Engineer: The target is an antibiotic acetyltransferase from Lachnospiraceae, possibly just one domain of it. Enzymes of this kind inactivate antibiotics by attaching an acetyl group. The binder is an 84-residue minibinder. How does the starting design sit?
Target sequence: MAESIGRFCSINETAKIWNNHPVDYITTHPILDNPLAYEWEKVPIREELCERYGHNKNNHPFVNSKLRNNHPVIIGNDVWIGANVSILPGVTIGDGAILATGAVITKNVPDYAVVGGIPAKVIKYRFDKDEVNILKKVQWWNWSIDEIENHLELFYSPEAFFDSYRKI
Starting binder sequence: SKYDADFYIGGGNVNIDVRPLDKDGEKIEMVVITKDGEVKRFRFSESDSDSEFRRKLREVRDFLRGLLSFDMLDFLLRVLRQVR

Predicted complex (target, then binder):
């Protein structure tokens, strides 16, 4: 499963979405899997070994390491990620979730949950269970821009929105 | 390819809006607005060659280096690569 982010997400620029880090080598220092790490005497054998064991064809230090991307972060739709949030590797963030400022996300976040703290815990849900089910069936984030614009007034009023779509 | 990305990064020194340009998911645009009011646009299309796509990613990286934290820039580049 690849790392992904859904539609209509809003992310504070201070957030950190972590990749996994290899822990099964003798050392955890990036000398073993990042050719740009530590120009210690510029030893040529490091470049060859990094290509062989841990570096992808694009030669970008944080892209597609065979060992670094085995626990991708999956971010759903309509997610808000607050300032200074950290998301650990392998976490799935549900649709409509809010990650409060300063949270450290160590486990999956349910759809429409508001989470905060270190480690993050659910503070509340944005909508009740029935309302979440309606949103998950409607999936308004897949609508065209024209369709969203035609229904834009409903987005301002949850009661009106849910009344319009309750029987889907 | 999934040229349907739609997300926003902001709240600090830069505002970055990534959005679809068409209904079919063949084109996206990234609009960057700096604190100084500079506006830079990057457009990616399914019709771009692999080399053109890589060149555009390098342009994004070079422009945003120093404007975003290393970690957020890395995340953005990873997401953009997956659009391809």
């Amino acid at each position: 499963m690849a790392e992904s982010i859904g539609r209509f997400c809003s992310i504070n620029e201070t957030a950190k979405i972590w990749n996994n880090h290899p822990v099964d080598y003798i050392t955890t220092h990036p000398i073993l899997d990042n050719p740009l790490a530590y120009e210690w005497e510029k030893v040529p054998i490091r470049e060859e070994l990094c290509e062989r064991y841990g570096h992808n064809k694009n030669n970008h230090p944080f892209v597609n390491s065979k060992l670094r991307n085995n626990h991708p972060v999956i971010i759903g739709n309509d997610v808000w990620i607050g300032a200074n949030v950290s998301i650990l590797p392998g976490v799935t963030i549900g649709d409509g979730a809010i990650l409060a400022t300063g949270a450290v996300i160590t486990k999956n976040v349910p759809d429409y949950a508001v989470v905060g703290g270190i480690p993050a815990k659910v503070i509340k849900y944005r909508f009740d269970k029935d309302e979440v089910n309606i949103l998950k069936k409607v999936q308004w984030w897949n609508w065209s821009i024209d369709e969203i614009e035609n229904h834009l007034e409903l987005f301002y009023s949850p009661e009106a929105f849910f009344d319009s779509y309750r029987k889907i | 390819s999934k040229y349907d990305a739609d997300f926003y990064i902001g709240g600090g020194n830069v505002n970055i809006d990534v959005r679809p340009l068409d209904k079919d998911g063949e084109k996206i645009e990234m609009v960057v607005i700096t604190k100084d009011g500079e506006v830079k646009r990057f457009r990616f299309s399914e019709s771009d060659s692999d080399s053109e796509f890589r060149r555009k990613l390098r342009e994004v990286r070079d422009f945003l280096r120093g404007l975003l934290s290393f970690d957020m820039l890395d995340f953005l580049l990873r997401v953009l690569r997956q659009v391809r």

Analyst: It holds on in two places. The binder's first strand, residues 6 to 10, pairs backbone to backbone with the target's Phe8, Cys9, Ile11 and Glu13. Its second helix lies over target loops: Met72 rests on Glu13 and Ala15, Phe75 on Ile17 and Val79 on Ile5, while Asp71 and Arg78 form salt bridges with Lys16 and Glu3. The structures are modelled, and every effect on binding discussed here comes from a computed interface score, not from an experiment.

Engineer: The starting design is the first template. The first trial is Asp50Glu, on helix 1, where Asp50 has no steady contact with the target. Does this variant bind the target more tightly than the template?

Analyst: No, predicted binding is essentially unchanged, and the template stays. Glu50 finds no steady contact either. The change keeps the negative charge and adds only a little length, which probably matters little so far from the interface.

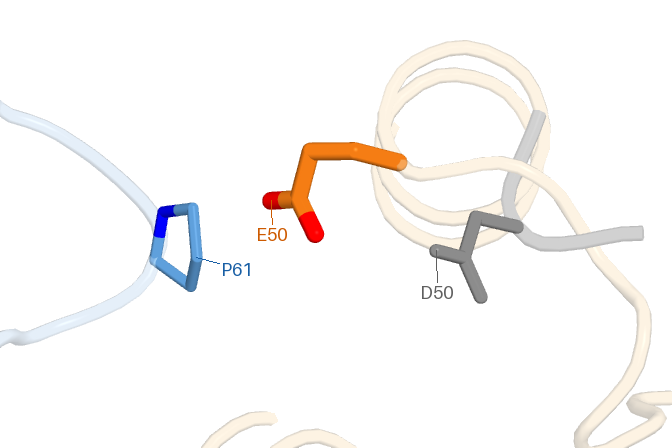
Asp50Glu, with the old side chain in gray, the new one in orange and the target's Pro61 in blue. In every panel, a dashed line is a polar contact in that particular model; a bond that most other predictions lack is treated as absent in the text.

Engineer: Next is Tyr8Asp/Asp74Glu. Tyr8, mid-strand, bonds through its backbone to the target's Cys9 and Ile11. Asp74, on helix 2, only grazes Asn19 and Phe62. What would you expect the pair to do to the strength of binding, if anything?

Analyst: Probably weaken it, by the prediction, so the template stands. Asp8 keeps both backbone bonds and adds a hydrogen bond to the target's Ser10, but neighbouring Ile9 loses its packing on Ile11. Putting a charge in place of an aromatic ring may be the cost, though the trial can't separate the two changes.

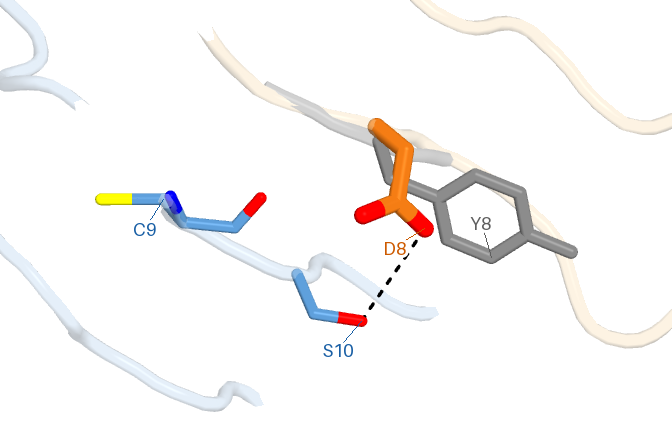
Tyr8Asp beside the target's Cys9 and Ser10.

Engineer: Phe75Leu/Arg78Glu changes two helix 2 residues. Phe75 packs on the target's Ile17; Arg78 has a salt bridge with Glu3 and a hydrogen bond to the backbone of Ile17. Would this hurt how the binder sticks to the target?

Analyst: Yes, it's predicted to hurt, and the template is kept. Leu75 leans on Ile5 instead, and Glu78 does little more than brush Ala2. Asp4 picks up a salt bridge with the target's Arg7, while Ile9 again loses Ile11. A likely factor is that a negative residue now stands where a positive one paired with Glu3, but the share due to Leu75 is unknown.

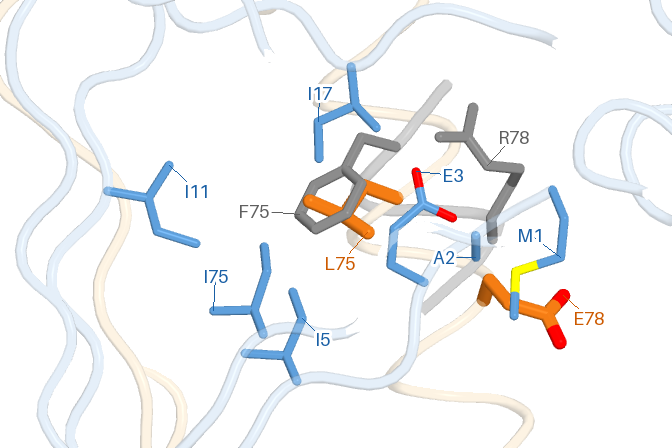
Phe75Leu/Arg78Glu near the target's Glu3, Ile5 and Ile17.

Engineer: Now Met72Trp, on the same helix. Met72 packs on the target's Glu13 and Ala15. Would the variant hurt the binder's grip?

Analyst: Yes, it would weaken predicted binding by a large margin; the template holds. The model can't settle on a reliable position for Trp72, so its contacts can't be read. The large, rigid ring system may simply be too big for the space Met72 occupies.

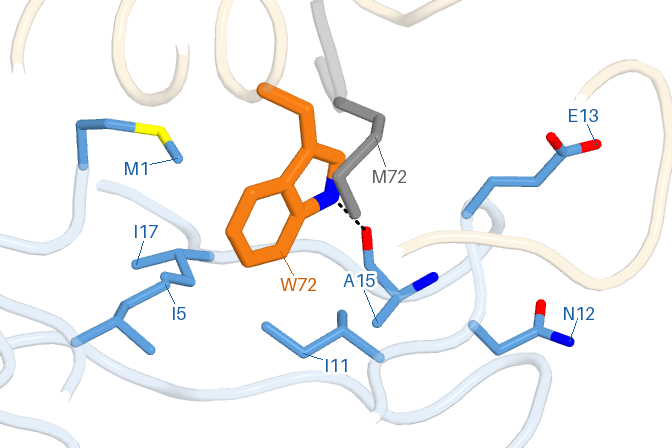
Met72Trp near the target's Glu13, Ala15 and Ile17.

Engineer: Gln82Ser sits near the end of helix 2, where Gln82 packs on the target's Ala2. Good idea or bad idea for binding?

Analyst: Neither, really. Predicted binding holds steady, and the template is unchanged. Ser82 gives up the packing on Ala2, but its side chain hydrogen-bonds to the backbone of Glu3. One modest contact seems to stand in for another.

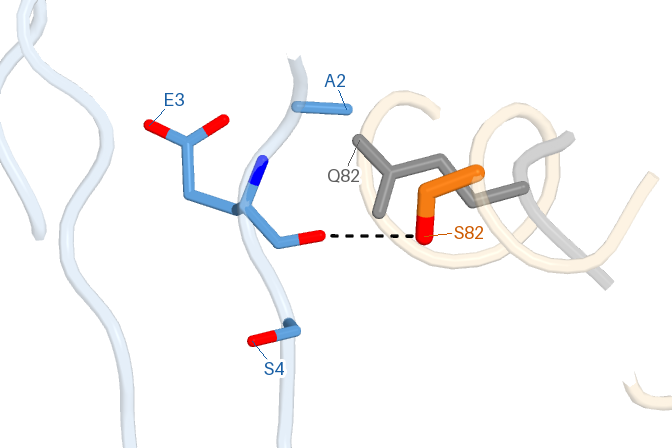
Gln82Ser near the target's Ala2, Glu3 and Ser4.

Engineer: Asn13Asp/Pro20Asn is next. Asn13, in the loop after strand 1, bonds through its backbone to the target's Glu13. Pro20, on strand 2, skims Arg7. Does this variant bind more tightly than the template?

Analyst: No, binding is predicted to be about the same, so neither change is carried forward. Asp13 keeps the backbone bond but brings a negative charge close to the negative Glu13. Asn20 still only skims Arg7, and Asp4 gains a salt bridge with Arg7. That new attraction may offset the repulsion.

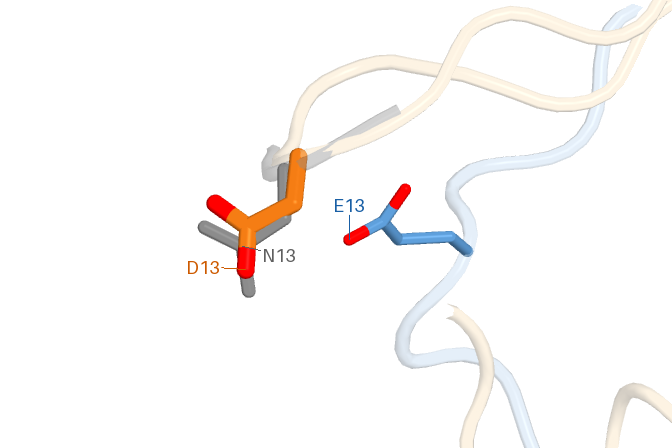
Asn13Asp beside the target's Glu13.

Engineer: Gly11Gln is in the same loop, and Gly11 makes only slight contact with the target's Asn12. What would you expect it to do to binding strength, if anything?

Analyst: Probably weaken it, according to the model; the template remains. Gln11 touches Asn12 no more than glycine did. The losses are elsewhere: Asp6 drops its salt bridge with Arg7, and Met72 its packing on Glu13. A bulkier side chain here may disturb the neighbouring contacts.

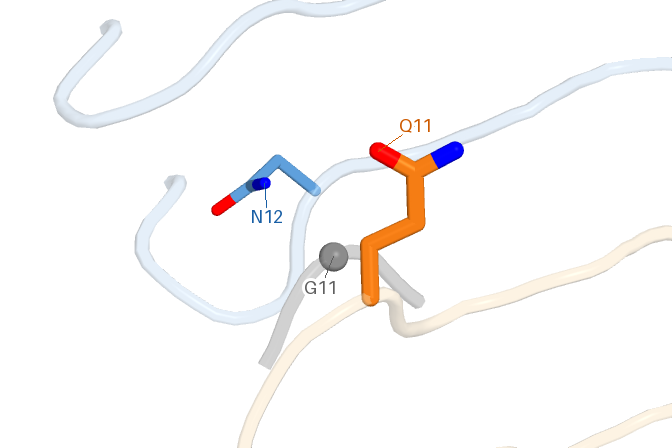
Gly11Gln beside the target's Asn12.

Engineer: Asp74Pro returns to helix 2, where Asp74 lightly touches the target's Asn19 and Phe62. Would it hurt how this binder sticks?

Analyst: Yes, it's predicted to hurt, and the template stays. Pro74 has no steady contact. Phe75 gains packing on Ile5 and Val79 on Ser4, but Met72 lets go of Glu13. Proline fits poorly within a helix, so a disturbed helix is a reasonable suspicion.

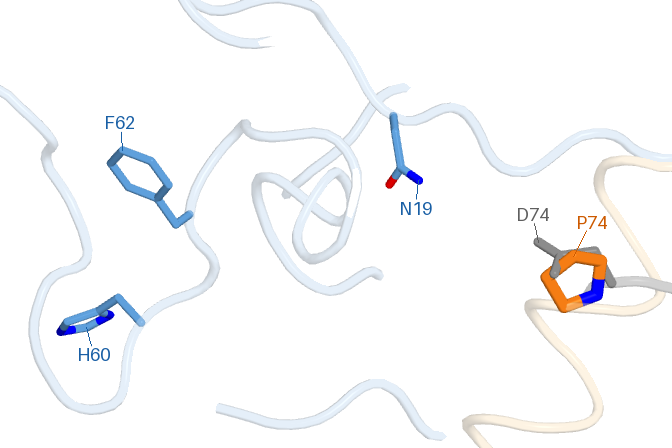
Asp74Pro near the target's Asn19, His60 and Phe62.

Engineer: Then Pro20Leu/Phe70Tyr. Pro20 skims the target's Arg7, and Phe70, on helix 2, packs on Phe62. Would the variant hurt the binder's grip?

Analyst: No, predicted binding should hold steady, and the template keeps its original residues. Neither Leu20 nor Tyr70 has a steady contact with the target. The lost packing on Phe62 therefore seems to have contributed little, unless the two changes offset each other.

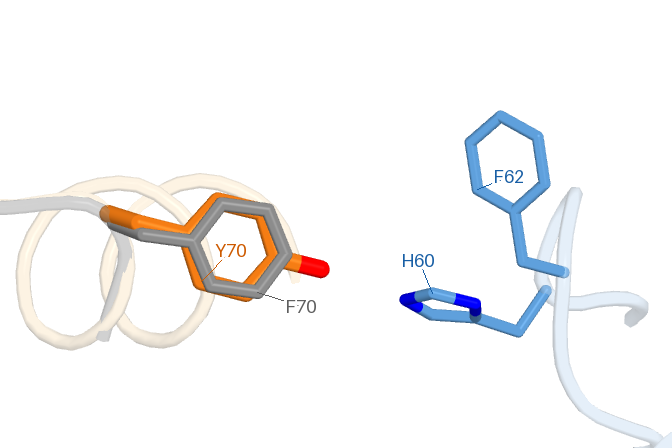
Phe70Tyr near the target's His60 and Phe62.

Engineer: Met72Val goes back to the residue resting on the target's Glu13 and Ala15. Good idea or bad idea for binding?

Analyst: Bad idea; predicted binding drops, and Met72 stays in the template. Val72 still reaches Glu13 and Ala15, but the whole pose shifts. Asp6 loses its packing on Arg7, and Phe7 its packing on Ile5 and Cys9. Asp4, Gly10 and Gly12 gain contacts without making up for it. The shorter valine may not fill the space methionine does.

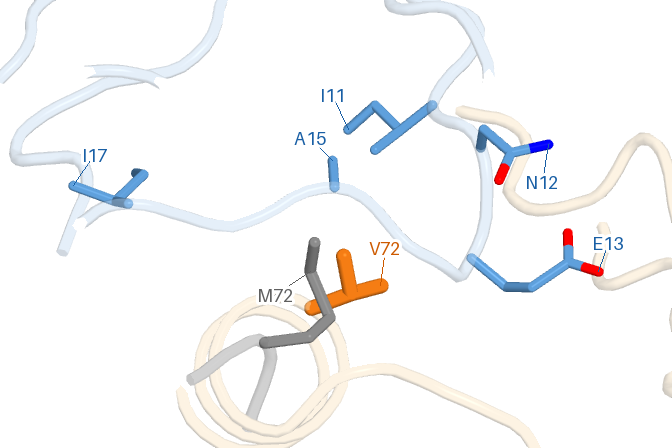
Met72Val near the target's Glu13, Ala15 and Ile17.

Engineer: Asp4Asn/Ala5Ser changes the loop leading into strand 1. Asp4 scarcely meets the target's Arg7, and Ala5 has no steady contact. Does this variant bind more tightly than the template?

Analyst: Yes, it's predicted to bind more tightly, and both changes enter the template. Asn4 now packs on Arg7. Ser5 packs on Ile5 and hydrogen-bonds to its backbone, and Asp6 gains a backbone bond with Cys9. Two polar, uncharged side chains seem to suit this edge, though the trial doesn't say which one matters.

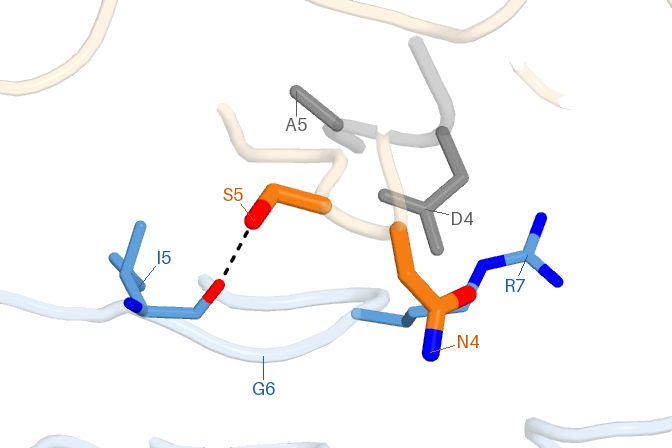
Asp4Asn/Ala5Ser near the target's Ile5, Gly6 and Arg7.

Engineer: On that new template, Asp71Asn is on helix 2, where Asp71 now packs on the target's Lys16. What would you expect it to do to the strength of binding, if anything?

Analyst: Probably strengthen it, by the prediction, so Asn71 joins the template. It still packs on Lys16, and its side chain adds a hydrogen bond to the backbone of Ile17. Asp6's bond with Cys9 and Met72's packing on Glu13 disappear. The neutral amide's new bond may outweigh the lost negative charge beside lysine.

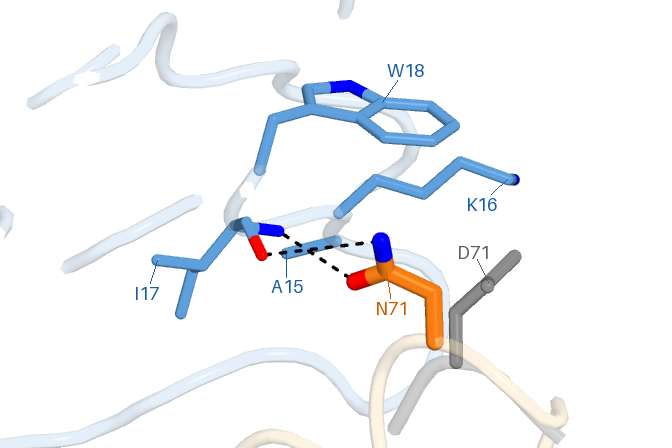
Asp71Asn near the target's Lys16 and Ile17.

Engineer: Gly11Met revisits the loop glycine, which lightly touches the target's Asn12 and Glu13. Would it hurt how the binder sticks?

Analyst: Yes, it's predicted to hurt badly, and Gly11 stays. Met11 still just reaches Asn12, and the contacts don't account for so large a drop. As with Gln11, added bulk is the plausible problem.

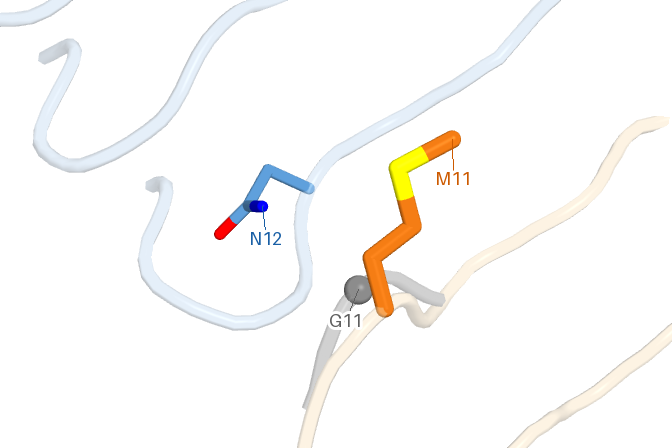
Gly11Met beside the target's Asn12.

Engineer: Ser5Ala would take position 5 back to its original residue. In the current template, Ser5 makes only slight contact with the target's Arg7. Would that hurt the binder's grip?

Analyst: No, predicted binding should hold steady, and the template keeps Ser5. Ala5 has no steady contact, while Lys23 gains a salt bridge with the target's Asp146. The serine seems dispensable here, which makes Asn4 the likelier source of the earlier paired gain.

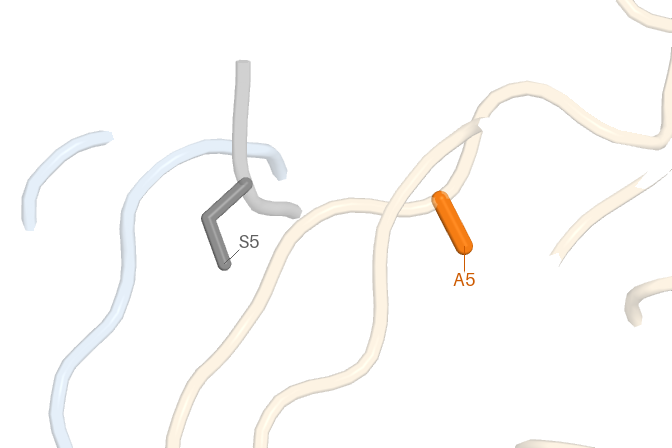
Ser5Ala, with the old binder laid onto the new pose; no target residue is close enough to be drawn.

Engineer: Ser5Ala/Met72Arg combines that reversal with a change to Met72, which now packs on the target's Ala15. Good idea or bad idea for binding?

Analyst: Bad idea; predicted binding drops sharply, and the template stands. Neither new residue is placed reliably. Since Ser5Ala alone was neutral, Met72Arg is the probable culprit. A positive charge might have suited nearby Glu13, but replacing a nonpolar side chain with a charged one seems costly.

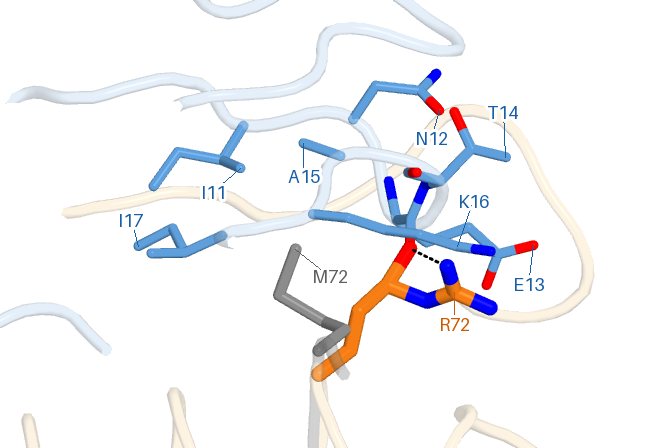
Met72Arg near the target's Glu13, Ala15 and Lys16.

Engineer: Asp6Met is at the start of strand 1. Asp6 packs on the target's Arg7, forms a salt bridge with it, and pairs through its backbone with Phe8. Does the variant bind more tightly than the template?

Analyst: Yes, tighter binding is predicted, and Met6 enters the template. The salt bridge goes, but Met6 packs on both Arg7 and Phe8, and its backbone now bonds with Gly6, Phe8 and Cys9. Asn4 also gains a backbone bond to Arg7. Nonpolar contact and fuller strand pairing may repay the lost charge pair.

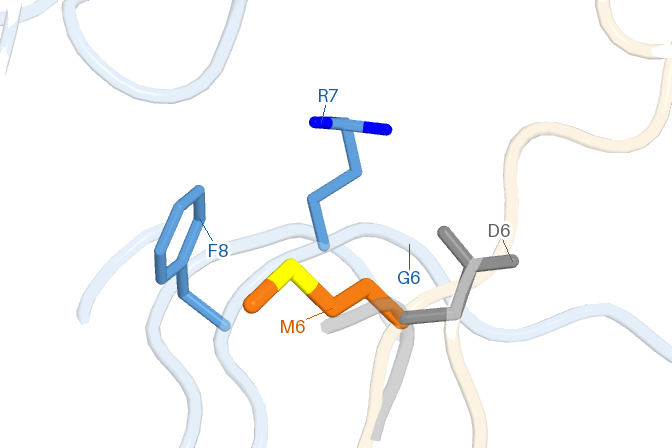
Asp6Met near the target's Gly6, Arg7 and Phe8.

Engineer: Gln82Asn tries the helix end again, where Gln82 packs on the target's Ala2. What would you expect it to do to binding, if anything?

Analyst: Probably nothing, on the model's evidence, so Gln82 stays. Asn82, like Ser82 before it, swaps that packing for a side-chain hydrogen bond to the backbone of Glu3. Elsewhere, Ser5 loses its contacts with Ile5 and Met6 its bond with Gly6, while Met6 reaches Ile145 and Tyr8 packs on Ser10. The gains and losses appear to balance.

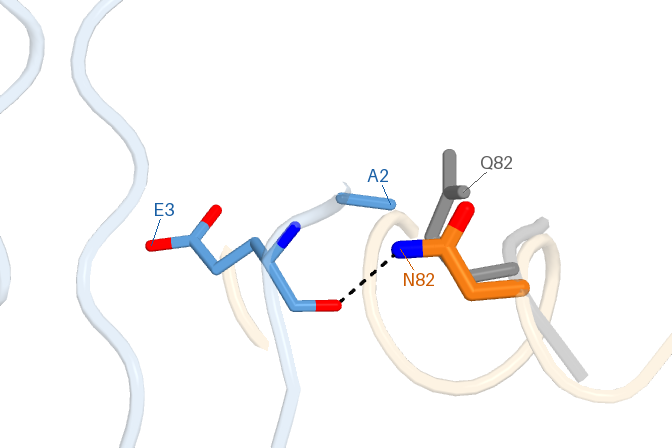
Gln82Asn near the target's Ala2 and Glu3.

Engineer: And Arg54Glu/Arg81Ser? Arg54, on helix 1, has no steady contact, and Arg81, on helix 2, just reaches the target's Val63. Would this hurt how the binder sticks?

Analyst: No, likely no real effect is predicted, and the template is kept. Neither Glu54 nor Ser81 has a steady contact, so there was probably little to lose.

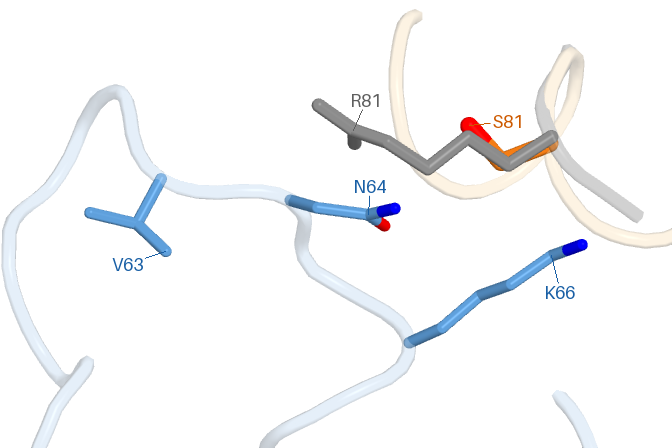
Arg81Ser near the target's Val63, Asn64 and Lys66.

Engineer: Which design finishes best?

Analyst: The template as it now stands: the starting design plus Asp4Asn/Ala5Ser, Asp71Asn and Asp6Met. Its predicted binding is far stronger than the starting design's, and its modelled interface is confident.
Final binder sequence: SKYNSMFYIGGGNVNIDVRPLDKDGEKIEMVVITKDGEVKRFRFSESDSDSEFRRKLREVRDFLRGLLSFNMLDFLLRVLRQVR

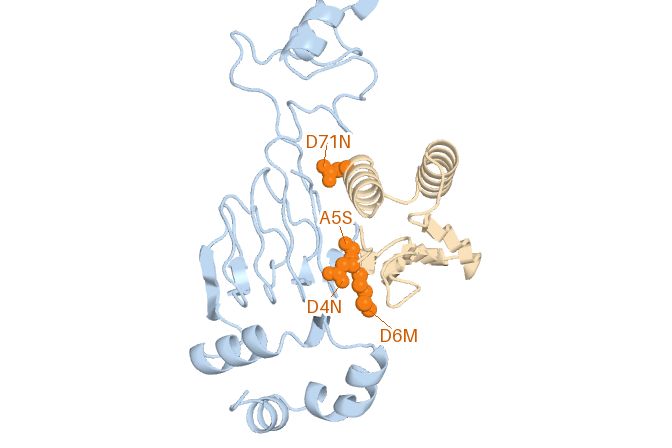
The whole final complex, with the target in pale blue, the binder in pale orange, and the side chains that differ from the start as orange spheres.

Engineer: So what does this target want from a binder?

Analyst: The predictions favor a strand that pairs with the target from Gly6 to Glu13, plus a helix over its nearby loops. At position 6, nonpolar methionine is favored over aspartate, even at the cost of a salt bridge with Arg7. At position 4, uncharged asparagine looks helpful beside Arg7, though it was only tested together with Ser5, which seems optional.

On the helix, position 72 calls for methionine, flexible and nonpolar: tryptophan and valine are both predicted to be worse, and arginine probably is too. Position 71 favors asparagine, which reaches Lys16 and the backbone of Ile17. Phe75 and Arg78 are worth keeping, one for nonpolar contact and the other for its charge pairing with Glu3, but they were only changed together. Tyr8 is also safer left alone, with similar doubt.

Avoid larger side chains at Gly11 and proline at position 74. Position 82 tolerates small polar residues, and position 50 accepts glutamate. Changes at 13, 20, 54, 70 and 81 look neutral too, but only in the pairs tried.